Target, bacterial holo-[acyl-carrier-protein] synthase: MRIIGLGTDIVEISRIKAVLEKFSGRFHDRVYTEMELMLGESKSGHIAYYAGRWAAKEAAAKALGCGIGENCAFTDIEILNDDNGRPILTFSGAAAKFAESLNVSEVKLSISHENHYAVATVIICGEDN

Starting design, a 63-residue minibinder: MSEAALDFLTDIAIYLLRNGAFDEYFDEDLKLKEDPKSPDPAVDRRAREMIDEFRRRFPDEDI

Backbone model:
Amino acid sequence: MRIIGLGTDIVEISRIKAVLEKFSGRFHDRVYTEMELMLGESKSGHIAYYAGRWAAKEAAAKALGCGIGENCAFTDIEILNDDNGRPILTFSGAAAKFAESLNVSEVKLSISHENHYAVATVIICGEDN
Amino acid sequence: MSEAALDFLTDIAIYLLRNGAFDEYFDEDLKLKEDPKSPDPAVDRRAREMIDEFRRRFPDEDI
């Protein structure tokens, strides 16, 4: 097991609130998967939820080493919860193919937020060849 | 604002958020500032290109 990459990102929650209020579904559809939107509807304090996922997706793209773009769209990254409420990150589409090319076997994610900021850290691990 | 213009402006907003330049470009009402500038010249160049393209494609829209 080896570390392929590490990423961190911090975002001001009020910024996410502003773009959600102005662009609403357009922002949602570009950044979040359908399942993330459904999960977010049930959350009290839902702006922090979306800000945390934003930070997590940015951190994941940094950890992959490609950034958000052709090899990794925001919607290629999905963060749902396990039975204990812990966020679980998975890749799909182009990001899954890129992660496969790097022999990614495990993704670790932690999200934290307070009144003003959300921060996420992602560690991407692969198997030794 | 037309749907196409809103789509394009959304992409500009996402770019600025990703690059930590949102406040340098948008005011509290989410209107584009008169002389926007961030401390990163590469971000400014890209953002100006996107804004110029928006204005070419949507000349009657107010941002």

The site is mostly helical. The target presents a nonpolar patch made of V19, F23, F27, W54, I68 and F74, bordered by the basic residues R15, K22, R26 and R30 and the acidic E12 and E58. The binder lays its first helix across this patch, with D7 and D11 near the target's R26 and R30 and with R18 reaching the target's E58. Its second helix contributes F22 and D23, and a loop contributes L30. Every structure and outcome described here is a computational prediction, and none is a measurement.

Each mutant is made from the working design, the best one so far, and compared with it. Changes always refer to binder residues.

The first mutant combines T10A and I14T in the first helix, and predicted affinity decreases. Alanine at position 10 still meets the target's F23 and R30 but no longer reaches R26. Where isoleucine rested against the target's F27 and R30, threonine only grazes them, and the binder's R18 loses contact with the target's W54. Both side chains shrink, which probably leaves the nonpolar patch less well covered.

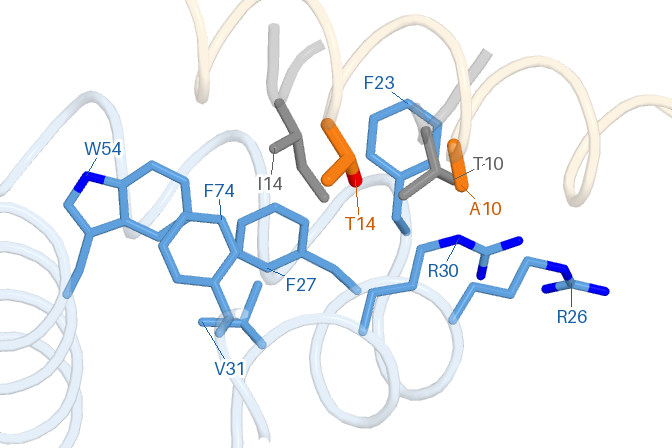
T10A and I14T near the target's F23, R26, F27 and R30, with old side chains in gray, new ones in orange and target residues in blue. Dashes in these pictures mark polar contacts in a single prediction; some don't hold up in repeat predictions, and the text doesn't count them.

With T10V and R18K, predicted binding is weaker. Valine keeps the threonine's contacts and adds the target's F27. Arginine 18 lay against the target's W54, I68 and F74 and formed a salt bridge with E58, whereas lysine retains only W54 and hydrogen-bonds to the backbone of I68. The lost bridge and packing are the likelier cost, though the two changes are not tested apart.

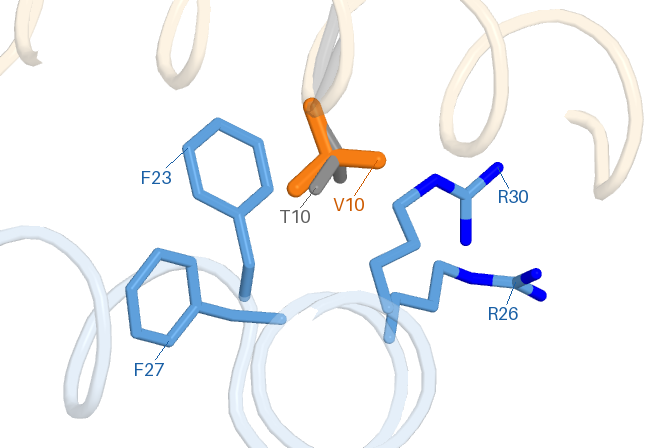
T10V with the target's F23, R26, F27 and R30.

Pairing L9P in the first helix with F22L in the second lowers predicted affinity. Proline still touches the target's F23, but it lacks the amide hydrogen that a helix needs. Leucine 22 keeps the target's R15 and gives up V19, which the binder's L17 also loses. A strained helix and a more exposed V19 could both contribute.

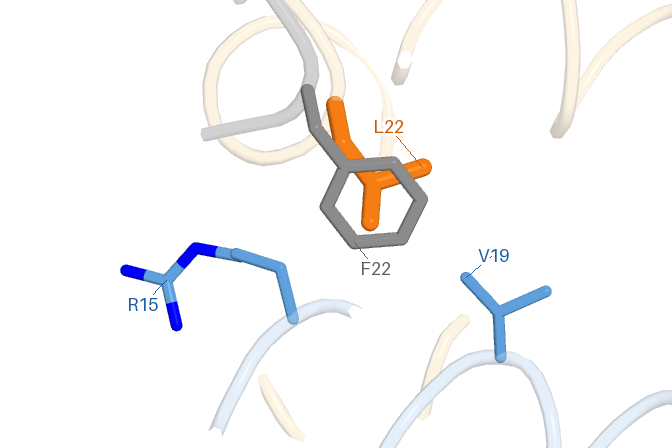
F22L beside the target's R15 and V19.

The mutant L9F, L17H has much lower predicted affinity. It cannot be placed reliably on the target, so there are no new contacts to read. The original L9 met the target's F23, and L17 sat among R15, V19 and W54. A polar histidine may suit that largely greasy spot poorly, but the phenylalanine cannot be excluded as a cause.

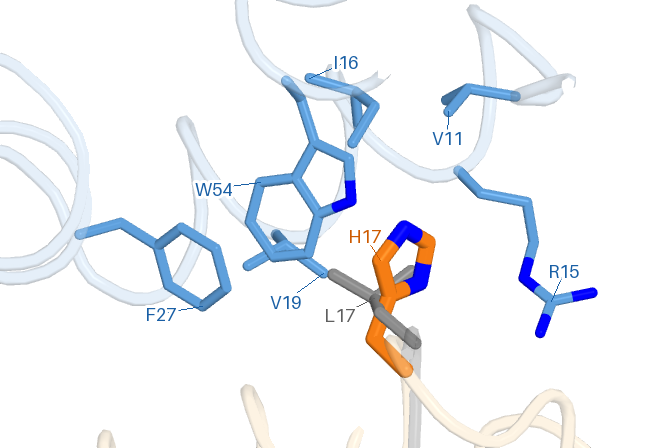
L17H with the target's R15, V19, F27 and W54.

For L9V, D11Y and D23E together, predicted binding is far weaker. Valine still meets the target's F23, and glutamate 23, like the aspartate, pairs with the target's R15 while lying near the like-charged E12. Tyrosine 11 leans on the target's R30 but cannot replace the aspartate's salt bridge, a plausible source of the loss. The binder's F22 also loses the target's R15.

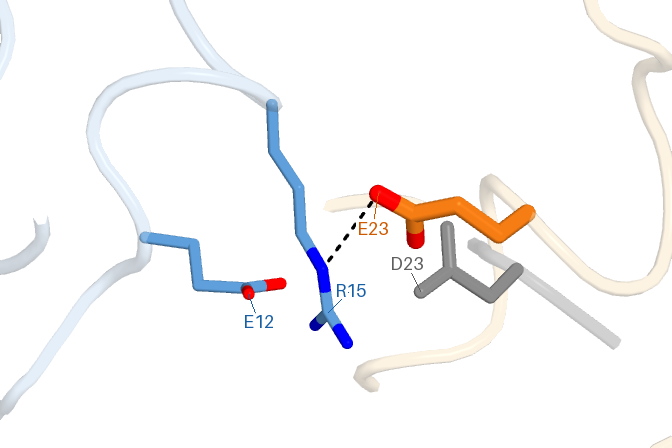
D23E near the target's E12 and R15.

Predicted affinity decreases with L9M and A13F. Both first-helix positions touch the target's F23 before and after, so the much larger side chain at 13 finds no new partner. The binder's L30 loses its backbone hydrogen bond with the target's K22. Crowding around F23 is possible, but the contacts say little about the cause.

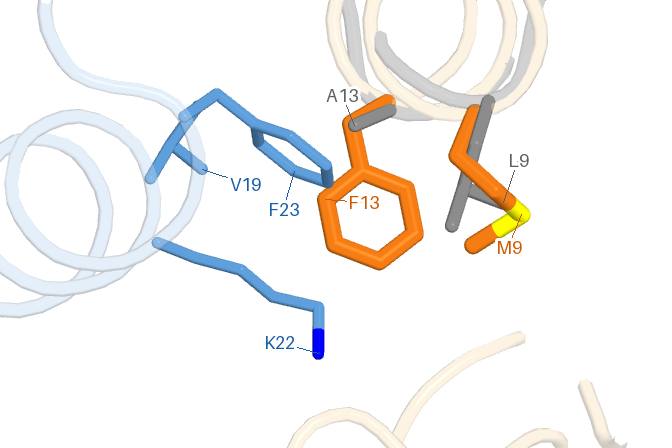
A13F and L9M with the target's V19, K22 and F23.

A13M with L17P brings a large decrease in predicted affinity, and the model finds no dependable binding arrangement. Proline probably disrupts the first helix while removing the leucine that covered the target's R15, V19 and W54. Methionine adds bulk where alanine sat against the target's F23, and its share of the loss is unknown.

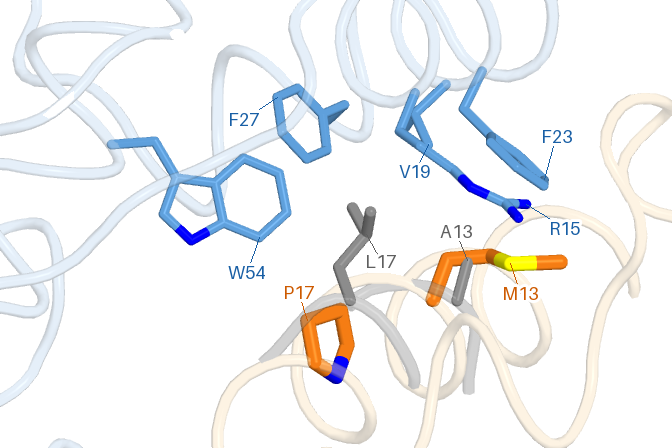
L17P and A13M with the target's R15, V19, F23 and W54.

The next mutant carries L6V, L9Y and L17M, and its predicted affinity is lower. Leucine 6 rested on the target's R26, while the shorter valine makes no lasting contact. Tyrosine 9 stays on the target's F23, and methionine 17 adds F27 to the leucine's partners, but the binder's T10 slips away from the target's R30. Looser packing along the two arginines may outweigh the methionine's extra reach.

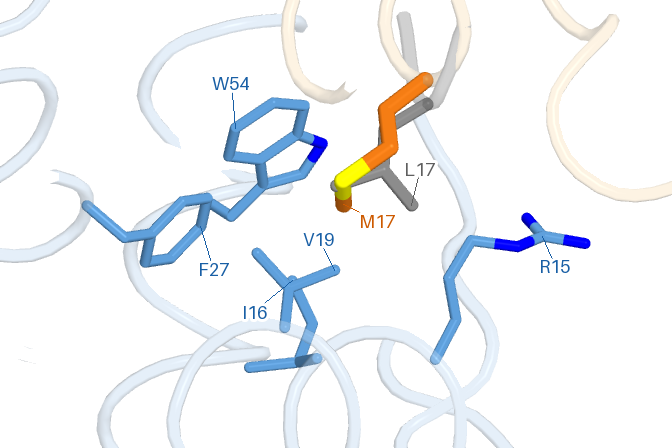
L17M among the target's R15, V19, F27 and W54.

Combining L17F and R18Q weakens predicted binding. Phenylalanine keeps the leucine's contacts and also reaches the target's I16. Glutamine stays against the target's I68 and F74 but loses W54 and, being neutral, the salt bridge with E58. As with lysine, the result suggests that arginine's reach and charge both matter here.

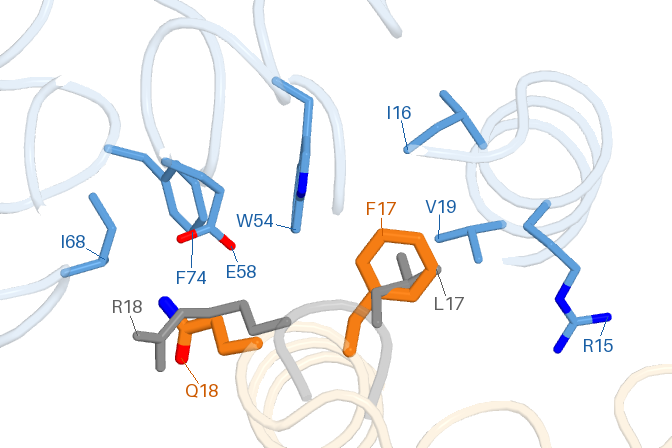
L17F and R18Q with the target's I16, W54, E58, I68 and F74.

When I14Y and F22Y are made together, predicted affinity is much lower, and no trustworthy complex emerges. Isoleucine 14 fitted against the target's F27 and R30, and phenylalanine 22 against R15 and V19. Tyrosine brings a hydroxyl to both places and a large ring to position 14, so poor fit or a buried polar group may be responsible.

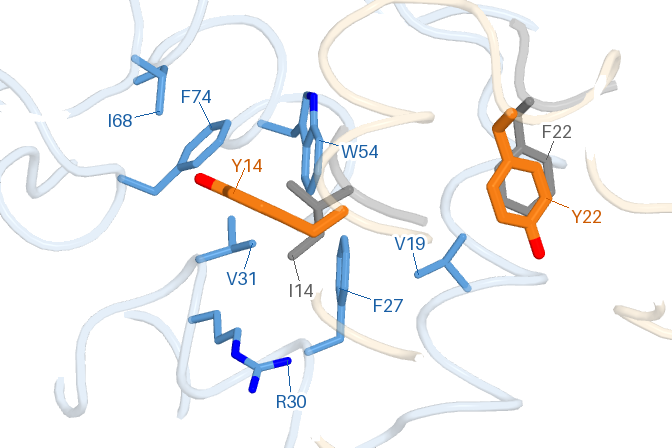
I14Y and F22Y with the target's V19, F27, R30 and W54.

Predicted binding is far weaker for D11Q, I14R and R18K, again without a reliable placement. These changes remove the acid that paired with the target's R30, put a positive charge where isoleucine met F27 and R30, and shorten the partner of the target's E58. Repulsion near R30 is a reasonable guess, but no single change can be blamed.

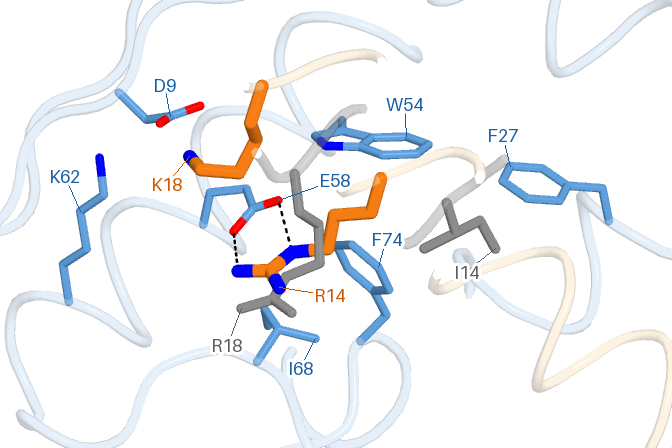
I14R and R18K with the target's F27, W54, E58 and F74.

E3D and L17F give a large drop in predicted affinity. Glutamate 3, at the start of the first helix, only brushed the target's R26, whereas aspartate forms a salt bridge and a backbone hydrogen bond with it. Phenylalanine 17 adds the target's V11 and I16, while the binder's F22 loses the target's R15. The ring may displace its neighbor, but these mostly added contacts do not explain so large a drop.

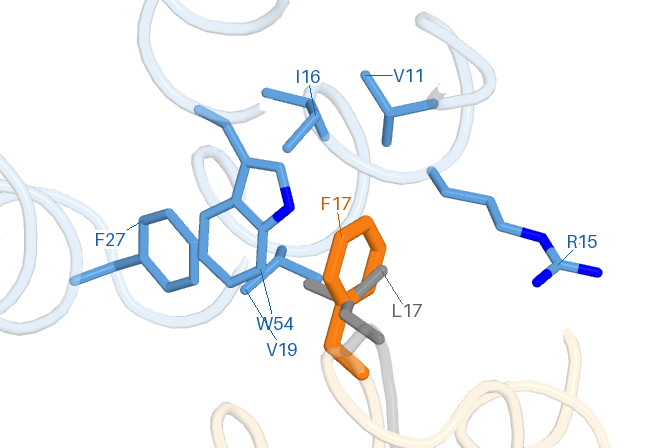
L17F among the target's V11, R15, I16, V19 and W54.

In the mutant R18Q, D23P, predicted affinity decreases. Glutamine keeps the target's W54 and F74 but loses I68 and the bridge to E58. Proline 23 still touches the target's R15 and removes the like-charge encounter with E12, but it gives up the bridge to R15 and may disturb the second helix. Losing two ion pairs probably outweighs the relief.

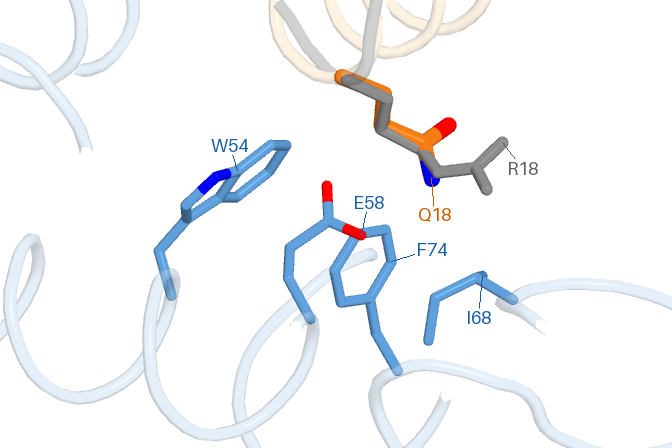
R18Q with the target's W54, E58, I68 and F74.

With E3D, L9W and T10L, predicted affinity increases. Aspartate 3 again engages the target's R26, tryptophan replaces leucine against F23, and leucine 10 adds F27 to the threonine's contacts with F23, R26 and R30. The binder's L6 now reaches the target's F23 too. Backbone hydrogen bonds with the target's R30 and K22 are lost, as is the contact between the binder's L17 and the target's V19. Fuller burial of the two phenylalanines may account for the gain, though no change is isolated. This mutant becomes the working design, and all three changes carry forward.

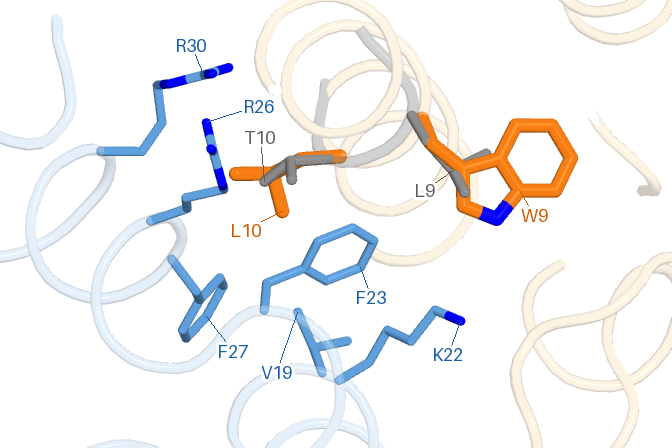
T10L and L9W with the target's F23, R26, F27 and R30.

Adding L10V and L30M makes predicted binding stronger. Valine keeps all four of the leucine's target partners, and in the loop methionine adds the target's V19 to A18, K22 and F23. The binder's D7 regains its backbone hydrogen bond with the target's R30, and D11 settles against that arginine as well. The flexible methionine may fill the patch better, and valine may let the helix sit closer. Both changes enter the working design.

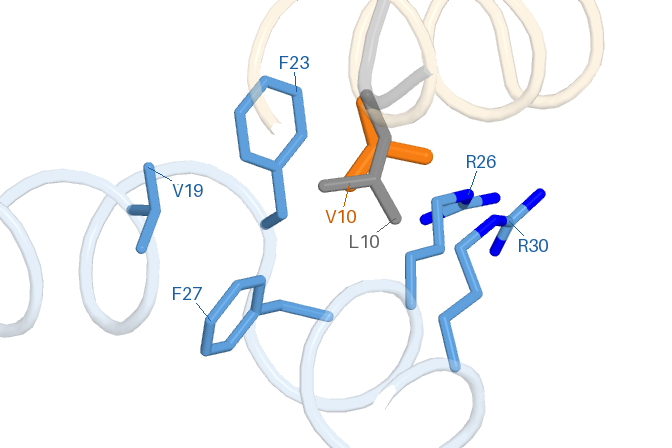
L10V with the target's V19, F23, R26, F27 and R30.

Predicted affinity is much lower for W9L and V10E. Leucine 9 still meets the target's F23, with less surface than tryptophan. Glutamate keeps the valine's contacts and adds a salt bridge with the target's R30 and a hydrogen bond to the backbone of F27, while the binder's D11 no longer lies against R30. Burying a carboxylate beside two aromatic rings probably costs more than those bonds return, and losing the tryptophan may add to the penalty.

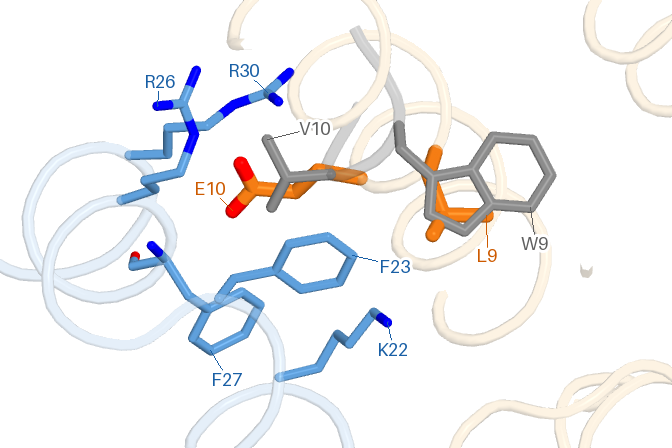
V10E and W9L with the target's F23, R26, F27 and R30.

L6M, V10L and D29N leave predicted affinity essentially unchanged. Methionine 6 keeps the target's F23 and R26, leucine 10 keeps the valine's partners, and loop position 29 stays out of steady contact. The binder's D3 gains a backbone hydrogen bond with the target's R26 as D7 loses one with R30. Position 10 appears to accept either aliphatic residue, and the working design stays as it is.

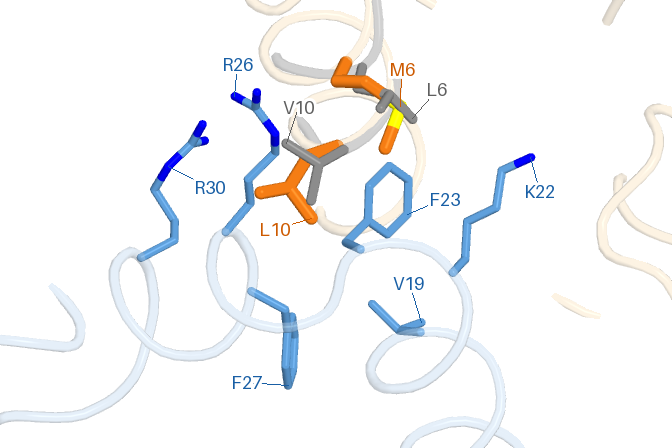
V10L and L6M with the target's F23, R26, F27 and R30.

For D7E, V10T and D23A, predicted affinity decreases sharply. Glutamate 7 keeps the salt bridges with the target's R26 and R30 but loses the backbone hydrogen bond. Threonine 10 touches only the target's R26, leaving F23, F27 and R30, and alanine 23 forfeits the bridge to R15. The binder's M30 also loses the target's V19. Reduced nonpolar burial and a missing ion pair probably both contribute.

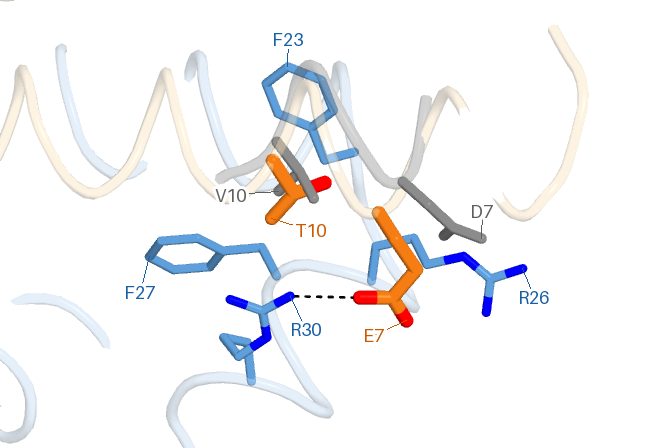
V10T and D7E with the target's F23, R26, F27 and R30.

The best design overall is the one produced by the L10V, L30M mutant. It differs from the start by E3D, L9W, T10V and L30M, its modelled interface is confident, and its predicted binding is much stronger.

Final design: MSDAALDFWVDIAIYLLRNGAFDEYFDEDMKLKEDPKSPDPAVDRRAREMIDEFRRRFPDEDI

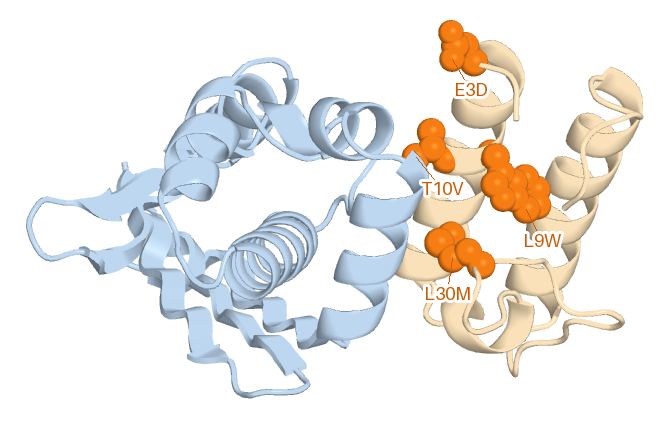
The whole final complex, with the target in pale blue, the binder in pale orange and the side chains that differ from the start as orange spheres.

The predictions favor a nonpolar helical face over the target's F23 and F27, flanked by matched charges. Because every mutant combines changes, the preferences at single positions are inferences. On the binder, that face works best with valine or leucine at 10, isoleucine at 14 and leucine or methionine at 6, along with tryptophan at 9 and a small alanine at 13. Binder residues L17, F22 and M30 cover the area around the target's R15, V19 and W54. At the edges, the predictions favor acids at binder positions 3, 7 and 11 for the target's R26 and R30, aspartate at 23 for the target's R15, and arginine at 18, which both spans the target's W54, I68 and F74 and pairs with E58.

They disfavor proline in the helices, polar or charged side chains at binder positions 10 and 14, rings at 17, added bulk at 13, and changes that sacrifice the salt bridges of D11, R18 or D23. Extra contacts alone are a poor guide, since several mutants gain them and still have lower predicted affinity.